# Fitting two helices to an acetyltransferase

The starting design is a 63-residue minibinder that lays two helices against a ribosomal-protein-alanine N-acetyltransferase from Alphaproteobacteria. All structures and binding effects here are computed, and none has been measured in a lab.

Target sequence: MATGHLIAPIAEHHLADIAAIEVRLFDQPTTASALASLFANPAFIGFVLKTDLPLHKGVAGYIFALNDGRNADLVSIGTAPDCQRSGYGLSLLRHLVATLHERGAETLMLEVAVDNMAAQSLYTRAGFSEVAIRPRYYRRAQGAVDAVVMRLQTRHAVP

Starting binder: MDERERARQDFEFLLFLLRKLLRFAEAVEDAERNGDDEAYEVFVEYFRIYWRLFQKVIEERRR

Predicted complex (target, then binder):
């Protein structure tokens, strides 16, 4: 493949790389310990995107969710800062949705900050719809920020 | 991984679930207070995801 990228299930040896990306991306990153606890549970479903590009070998992006068997919550999605704007987020999201559908999950839900326009655009392109607003959900240095709750029906999100 | 590390991971997962349950229970209460029936139903749906996950953990431990 000319792009040199691959999506694969998260394995134990990926967790440190994911945690490192979390710290670079988020004010409240998933800690390595928390991530290991999620990974160890059968409800965990997650993928990494790996690339052979000279500037970023290894994990370039990740996504993980918890699936209760019928419905899932997207816990986190991220792309290494130097790999952003490469379509990796959409690829990971579509892969997760397809896998959830194959496993019989009907919905995928998420929360996103109202001011995170890039993520909202990504989710809309993937087929999510806004279904609720949670006031003052995120704590920021300059005050609380609302969350938008979005939902996707897995059977309607054909690749 | 030894039994102590597994127990720590299990407890951390339960804490993650409880934090989610609390956050969505608060969302349900806020929606009810505001009379927002659509948001109420959405937050109950979300709460149920985490409630089912919690129930599965409890059921597995009782074996």
């Amino acid at each position: 493949m000319a792009t040199g990228h691959l999506i694969a299930p998260i394995a134990e040896h990926h967790l440190a790389d994911i945690a490192a990306i979390e710290v670079r991306l988020f004010d409240q990153p998933t800690t390595a310990s928390a991530l290991a606890s999620l990974f160890a549970n059968p409800a965990f479903i997650g993928f990494v995107l790996k690339t052979d590009l000279p500037l970023h070998k290894g994990v370039a992006g990740y996504i993980f969710a918890l699936n209760d068997g019928r419905n899932a919550d997207l816990v986190s999605i991220g792309t290494a800062p130097d790999c952003q704007r490469s379509g990796y987020g959409l690829s990971l999201l579509r892969h997760l949705v397809a896998t959830l559908h194959e496993r019989g999950a009907e919905t995928l839900m998420l929360e996103v900050a109202v001011d995170n326009m890039a993520a909202q655009s990504l989710y809309t392109r993937a087929g999510f719809s806004e279904v609720a607003i949670r006031p003052r959900y995120y704590r920021r240095a300059q005050g609380a920020v609302d969350a938008v709750v979005m939902r996707l029906q897995t059977r309607h999100a054909v690749p | 991984m030894d039994e102590r590390e597994r127990a720590r991971q299990d407890f951390e997962f339960l804490l993650f679930l409880l934090r989610k349950l609390l956050r969505f229970a608060e969302a349900v209460e806020d929606a009810e207070r505001n009379g927002d029936d659509e948001a109420y139903e959405v937050f109950v749906e979300y709460f149920r995801i985490y409630w089912r996950l919690f129930q599965k953990v409890i059921e597995e431990r009782r074996r």

On the binder's first helix, Phe13 and Phe16 rest against the target's Leu38 and Leu66, while Lys20 pairs with its Glu111. The second helix crosses the target's strands, with Tyr46 hydrogen-bonded to Asp73 and Glu45 paired with Arg151. Each variant edits the binder and is compared with the baseline, the best design so far.

## The helix ends and the leucine patch

Changing alanine 27 to tyrosine and lysine 56 to asparagine makes predicted binding far weaker. Ala27 sits against the target's Arg134, where a large ring may not fit, and Lys56 reaches the backbone of its Asp68. The variant cannot be placed reliably, leaving the cause open.

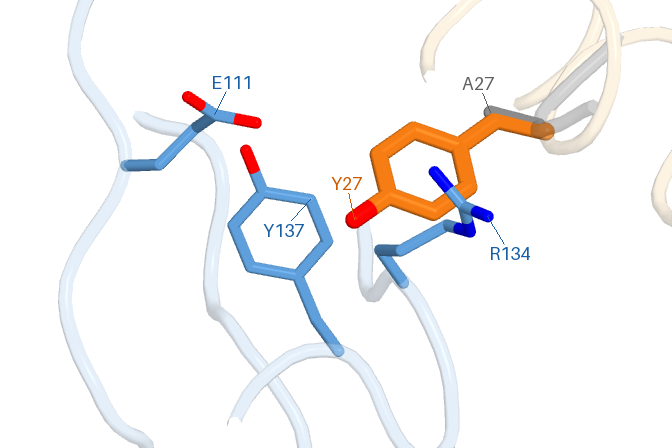
Alanine 27 to tyrosine, overlaid on the baseline pose near Glu111, Arg134 and Tyr137, with the old side chain gray, the new one orange and target residues blue. Dashes in these pictures mark polar contacts in a single prediction; the description keeps to bonds found in a majority of the models.

With phenylalanine 13 to leucine and arginine 48 to lysine, the design scores far below the baseline. No dependable pose emerges. Arg48 only grazes the target, whereas Phe13 covers its Ser37, Leu38, Asn41 and Leu66, so the lost ring is the likelier cause.

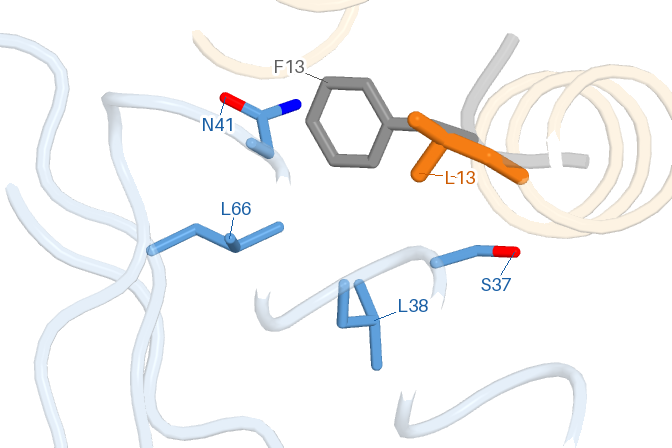
Phenylalanine 13 to leucine, with the target's Ser37, Leu38, Asn41 and Leu66.

Next come arginine 52 to glutamine and leucine 53 to valine, and predicted binding is much weaker. Both original residues lie against the target's Asp68, and Leu53 also reaches Leu66. Shorter side chains may fall short, though the pose is too uncertain to tell.

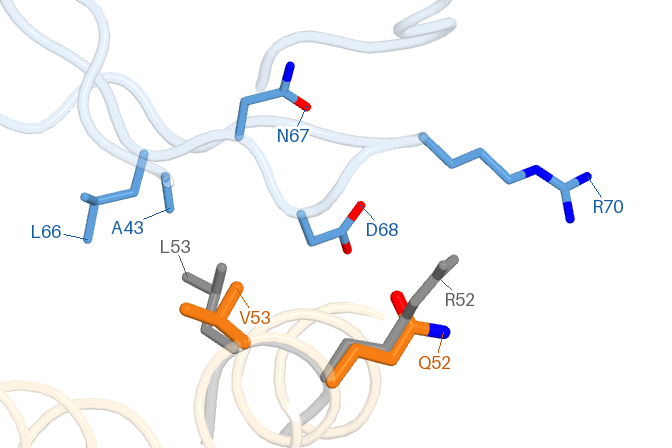
Leucine 53 to valine and arginine 52 to glutamine, overlaid on the baseline pose near Leu66 and Asp68.

## Around the target's Ser33 and Asp73

Glutamate 12 to asparagine, paired with glutamate 26 to proline, leaves predicted binding about level. The hydrogen bond to the target's Ser33 and the salt bridge to its Arg134 both go, while the binder's Tyr46 gains a bond to Glu111. Those peripheral links look dispensable.

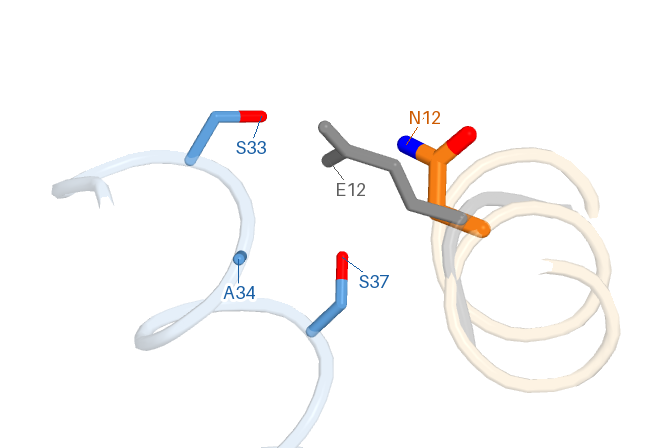
Glutamate 12 to asparagine, beside the target's Ser33, Ala34 and Ser37.

Glutamate 12 to glycine with tyrosine 50 to phenylalanine scores above the baseline. Gly12 gives up the target's Ser33. Phe50 stays against Asp73 but loses its hydrogen bond there and its contact with Leu66. The binder's Tyr46 gains a bond to the target's Met109 backbone, perhaps by seating better. Neither edit can be credited alone, and both enter the baseline.

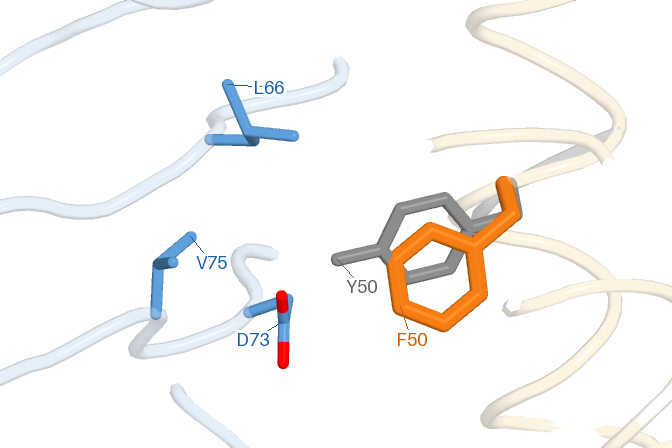
Tyrosine 50 to phenylalanine, with the target's Leu66, Asp73 and Val75.

## The middle of the interface

Predicted binding is far weaker after phenylalanine 13 to lysine and glutamate 45 to arginine. No credible pose remains. One edit brings charge to the target's leucine patch, and the other replaces the partner of its Arg151 with a like charge. Either could be costly.

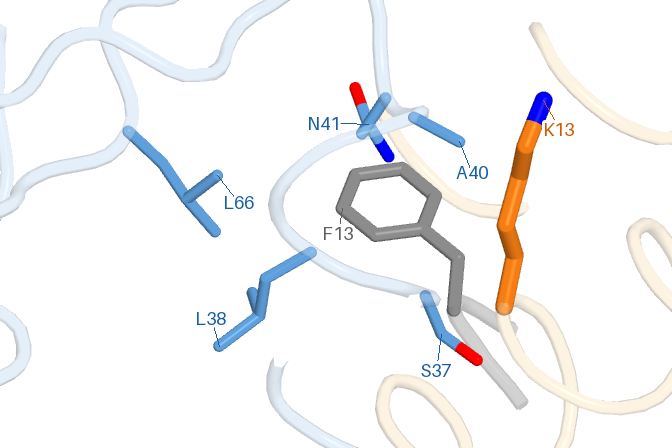
Phenylalanine 13 to lysine, near the target's Leu38, Asn41 and Leu66.

The variant with asparagine 34 to glutamine and tyrosine 46 to phenylalanine scores well below the baseline. Position 34 makes no lasting contact either way. Tyr46, however, bonds to the target's Asp73 and the backbone of Met109 and Leu110. Without the hydroxyl, the pose shifts and the ring lands on Asn71 and Ala72, suggesting that those bonds hold the helix in place.

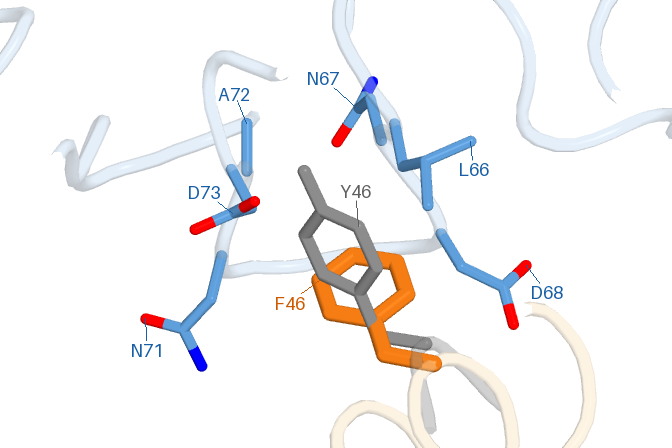
Tyrosine 46 to phenylalanine, with the old binder overlaid on the variant's pose near Asn71, Ala72 and Asp73.

Combining phenylalanine 13 to alanine with isoleucine 49 to phenylalanine gives much weaker predicted binding. Ala13 contacts only the target's Ser37, abandoning Leu38, Asn41 and Leu66. Phe49 leaves Met109 and spreads onto Leu66, Ala72 and Asp73, but that wider coverage does not rescue the pair.

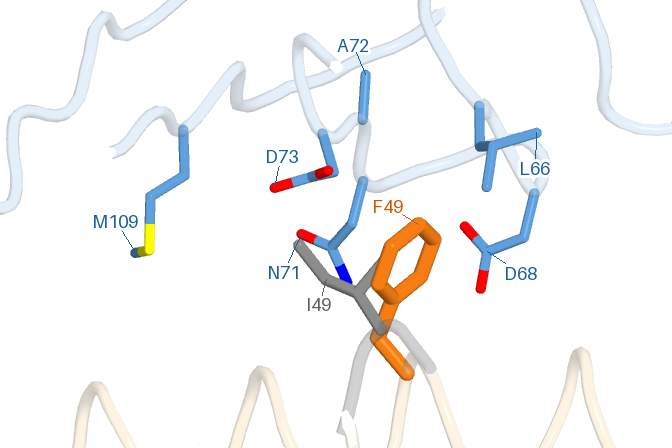
Isoleucine 49 to phenylalanine, among the target's Leu66, Asp68, Asn71, Ala72, Asp73 and Met109.

Glutamate 45 to aspartate plus tyrosine 46 to isoleucine scores below the baseline. Aspartate keeps the charge but seems too short for the target's Arg151. Ile46 still touches Met109 and Val149, yet its side chain cannot make tyrosine's hydrogen bonds.

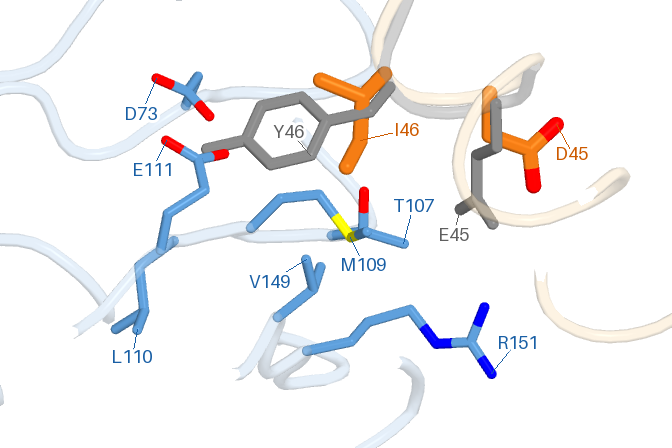
Tyrosine 46 to isoleucine and glutamate 45 to aspartate, near the target's Asp73, Met109, Val149 and Arg151.

## Along the first helix and across to Arg151

When glycine 12 to arginine joins arginine 23 to phenylalanine, predicted binding is far weaker. Arg12 bonds to the target's Ser33, and Phe23 keeps the backbone bond to Arg134 while lying against Glu111 and Tyr137. The binder's Val42 slips off Ala132 and Val149, but the contacts do not readily explain so large a drop.

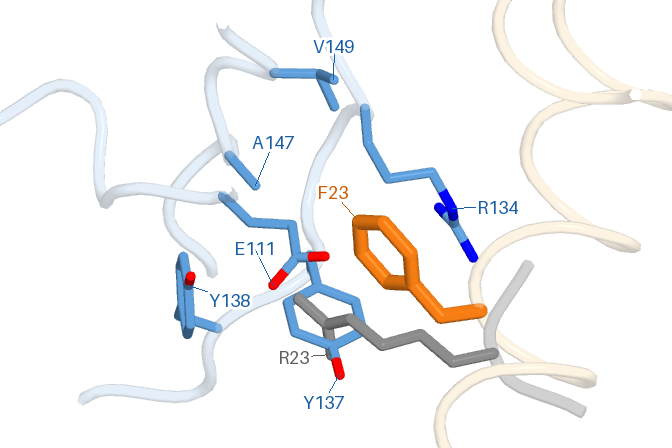
Arginine 23 to phenylalanine, beside the target's Glu111, Arg134 and Tyr137.

Phenylalanine 16 to methionine and lysine 56 to valine put the score far below the baseline. Phe16 covers the target's Leu38, Leu66 and Val75, and Lys56 bonds to the Asp68 backbone. The variant docks differently, with Met16 brushing Gln28 and Val56 on Ser33. A flexible chain may fill that nonpolar patch less well than a ring.

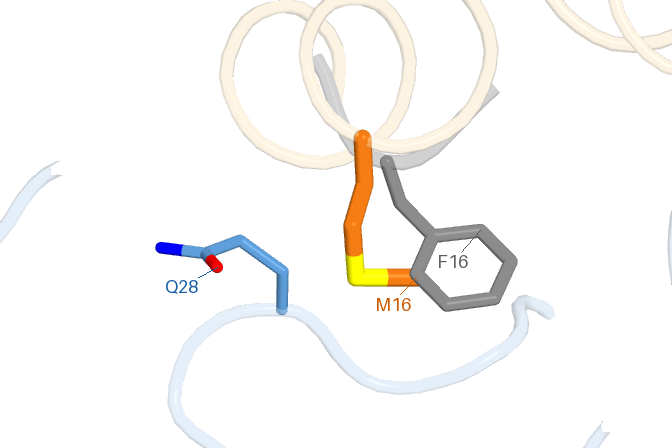
Phenylalanine 16 to methionine, with the old binder overlaid on the variant's pose near Gln28.

For glutamate 45 to arginine with lysine 56 to glycine, predicted binding is weaker. Arg45 finds a hydrogen bond to the target's Asn71 but sits close to Arg151, probably trading attraction for repulsion. Gly56 also loses the bond to Asp68.

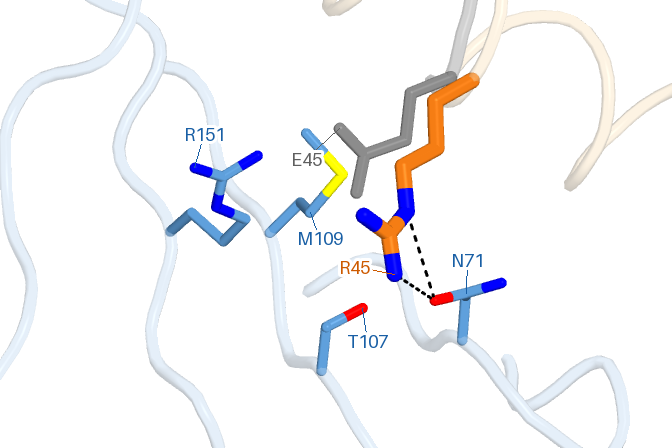
Glutamate 45 to arginine, near the target's Asn71, Met109 and Arg151.

A variant carrying phenylalanine 24 to valine and glutamate 45 to leucine scores below the baseline. The smaller Val24 no longer reaches the target's Glu111. Leu45 stays on Met109 but offers Arg151 no polar partner, and the binder's Tyr46 loses its Met109 backbone bond.

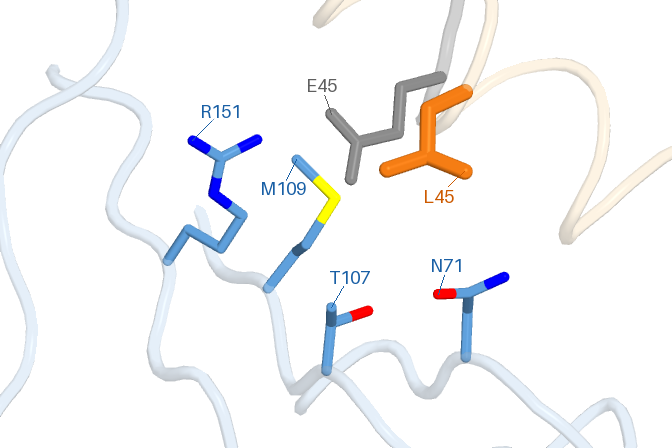
Glutamate 45 to leucine, facing the target's Met109 and Arg151.

Arginine 8 to histidine together with leucine 17 to asparagine weakens predicted binding. The originals merely skim the target's Ser37 and Leu66, and their replacements hold no contact, which explains little. Asparagine, a poor helix former, might unsettle the binder itself.

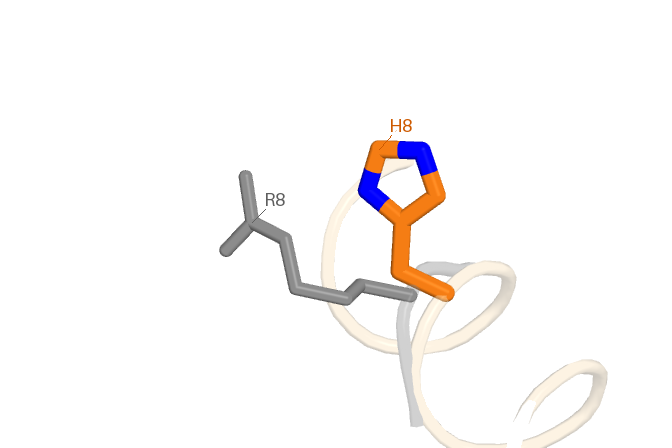
Arginine 8 to histidine, with no target residue close enough to draw.

The score falls far below the baseline with phenylalanine 13 to tryptophan and valine 42 to threonine. The pose shifts, carrying Trp13 to the target's Pro29, Thr30, Thr31 and Ala34 and pulling the binder's Phe16 off the leucines. Thr42 leaves the Val131 region for the Asp68 backbone. Extra bulk at 13 or polarity at 42 could be responsible.

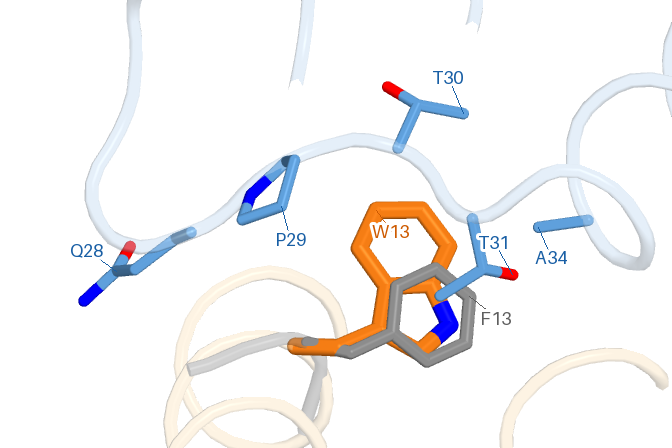
Phenylalanine 13 to tryptophan, with the old binder overlaid on the variant's pose near Pro29, Thr30, Thr31 and Ala34.

## The Asp68 loop and its neighboring strands

Arginine 52 to glutamine, now with leucine 53 to alanine, makes predicted binding much weaker. The binder has no reliable placement. In this baseline Arg52 forms a salt bridge with the target's Asp68, and Leu53 covers Leu66. Both variants here remove the charge and shrink the leucine, so the effects cannot be separated.

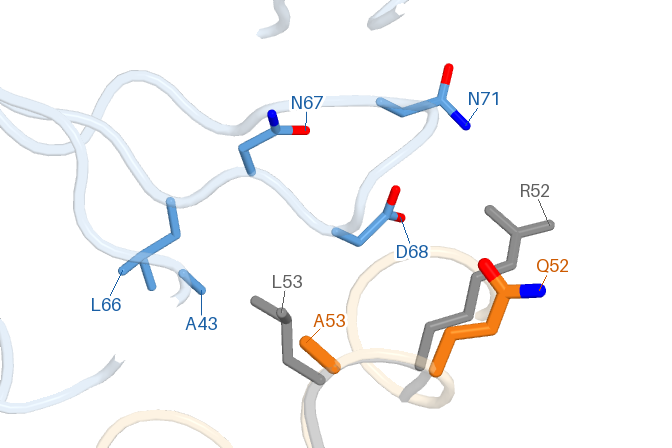
Leucine 53 to alanine and arginine 52 to glutamine, overlaid on the baseline pose near Leu66 and Asp68.

Arginine 23 to isoleucine with glutamate 45 to glutamine scores on a par with the baseline, which stays unchanged. Ile23 rests on the target's Arg134 instead of bonding to its backbone. Gln45 keeps Met109 and hydrogen-bonds to Arg151, suggesting that reach and polarity matter more here than charge.

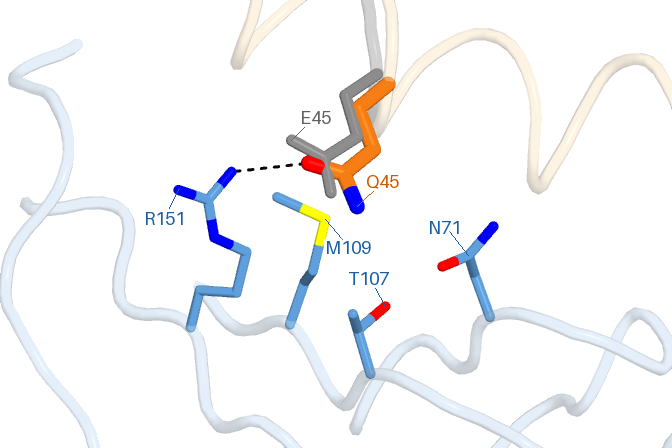
Glutamate 45 to glutamine, beside the target's Met109 and Arg151.

With glutamine 9 to histidine and isoleucine 49 to phenylalanine, predicted binding is stronger. Where Gln9 only brushes the target, His9 settles against Ala36, Ser37 and Ala40. Phe49 again trades Met109 for Leu66, Ala72 and Asp73 while keeping Asp68 and Asn71. Its earlier pairing therefore probably suffered from losing Phe13, though either edit could drive this gain. Both are kept.

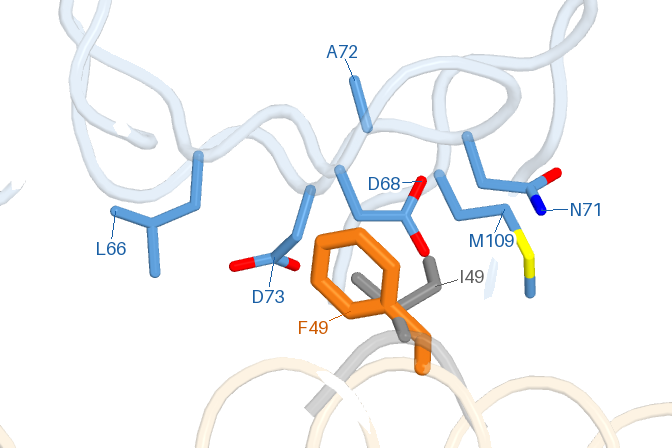
Isoleucine 49 to phenylalanine, with the target's Leu66, Asp68, Asn71, Ala72, Asp73 and Met109.

## What this surface asks of a binder

The best design carries His9, Gly12, Phe49 and Phe50. It scores above the start, and its interface is modelled with confidence.

Final binder: MDERERARHDFGFLLFLLRKLLRFAEAVEDAERNGDDEAYEVFVEYFRFFWRLFQKVIEERRR

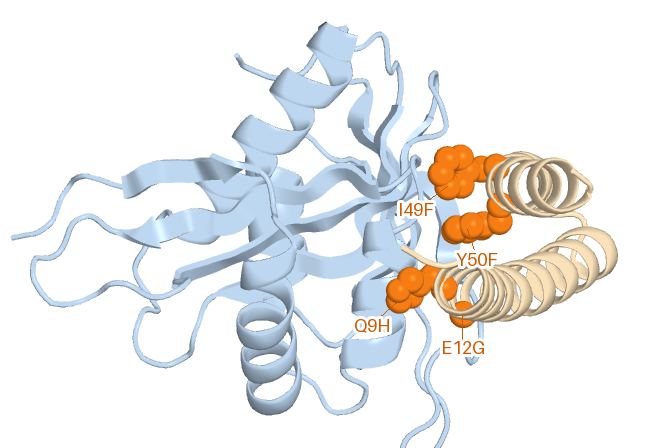
The final complex, with the target pale blue, the binder pale orange and side chains that differ from the start as orange spheres.

The predictions favor phenylalanines at binder positions 13 and 16 over the target's Leu38 and Leu66, and a tyrosine at 46 whose hydroxyl can bond around Asp73. Position 45 suits a long polar partner for Arg151, either glutamate or glutamine. Arg52 and Leu53 are worth keeping beside the Asp68 loop, as are Val42 and Phe43 on the target's Ala132 strand and the salt bridge from Lys20 to Glu111. Rings at 9, 49 and 50 and glycine at 12 belong to the favored combinations, although edits were only tested in pairs.

The same predictions argue against resizing or charging position 13, removing the hydroxyl at 46, placing a positive charge beside the target's Arg151, or shortening 52 and 53 together.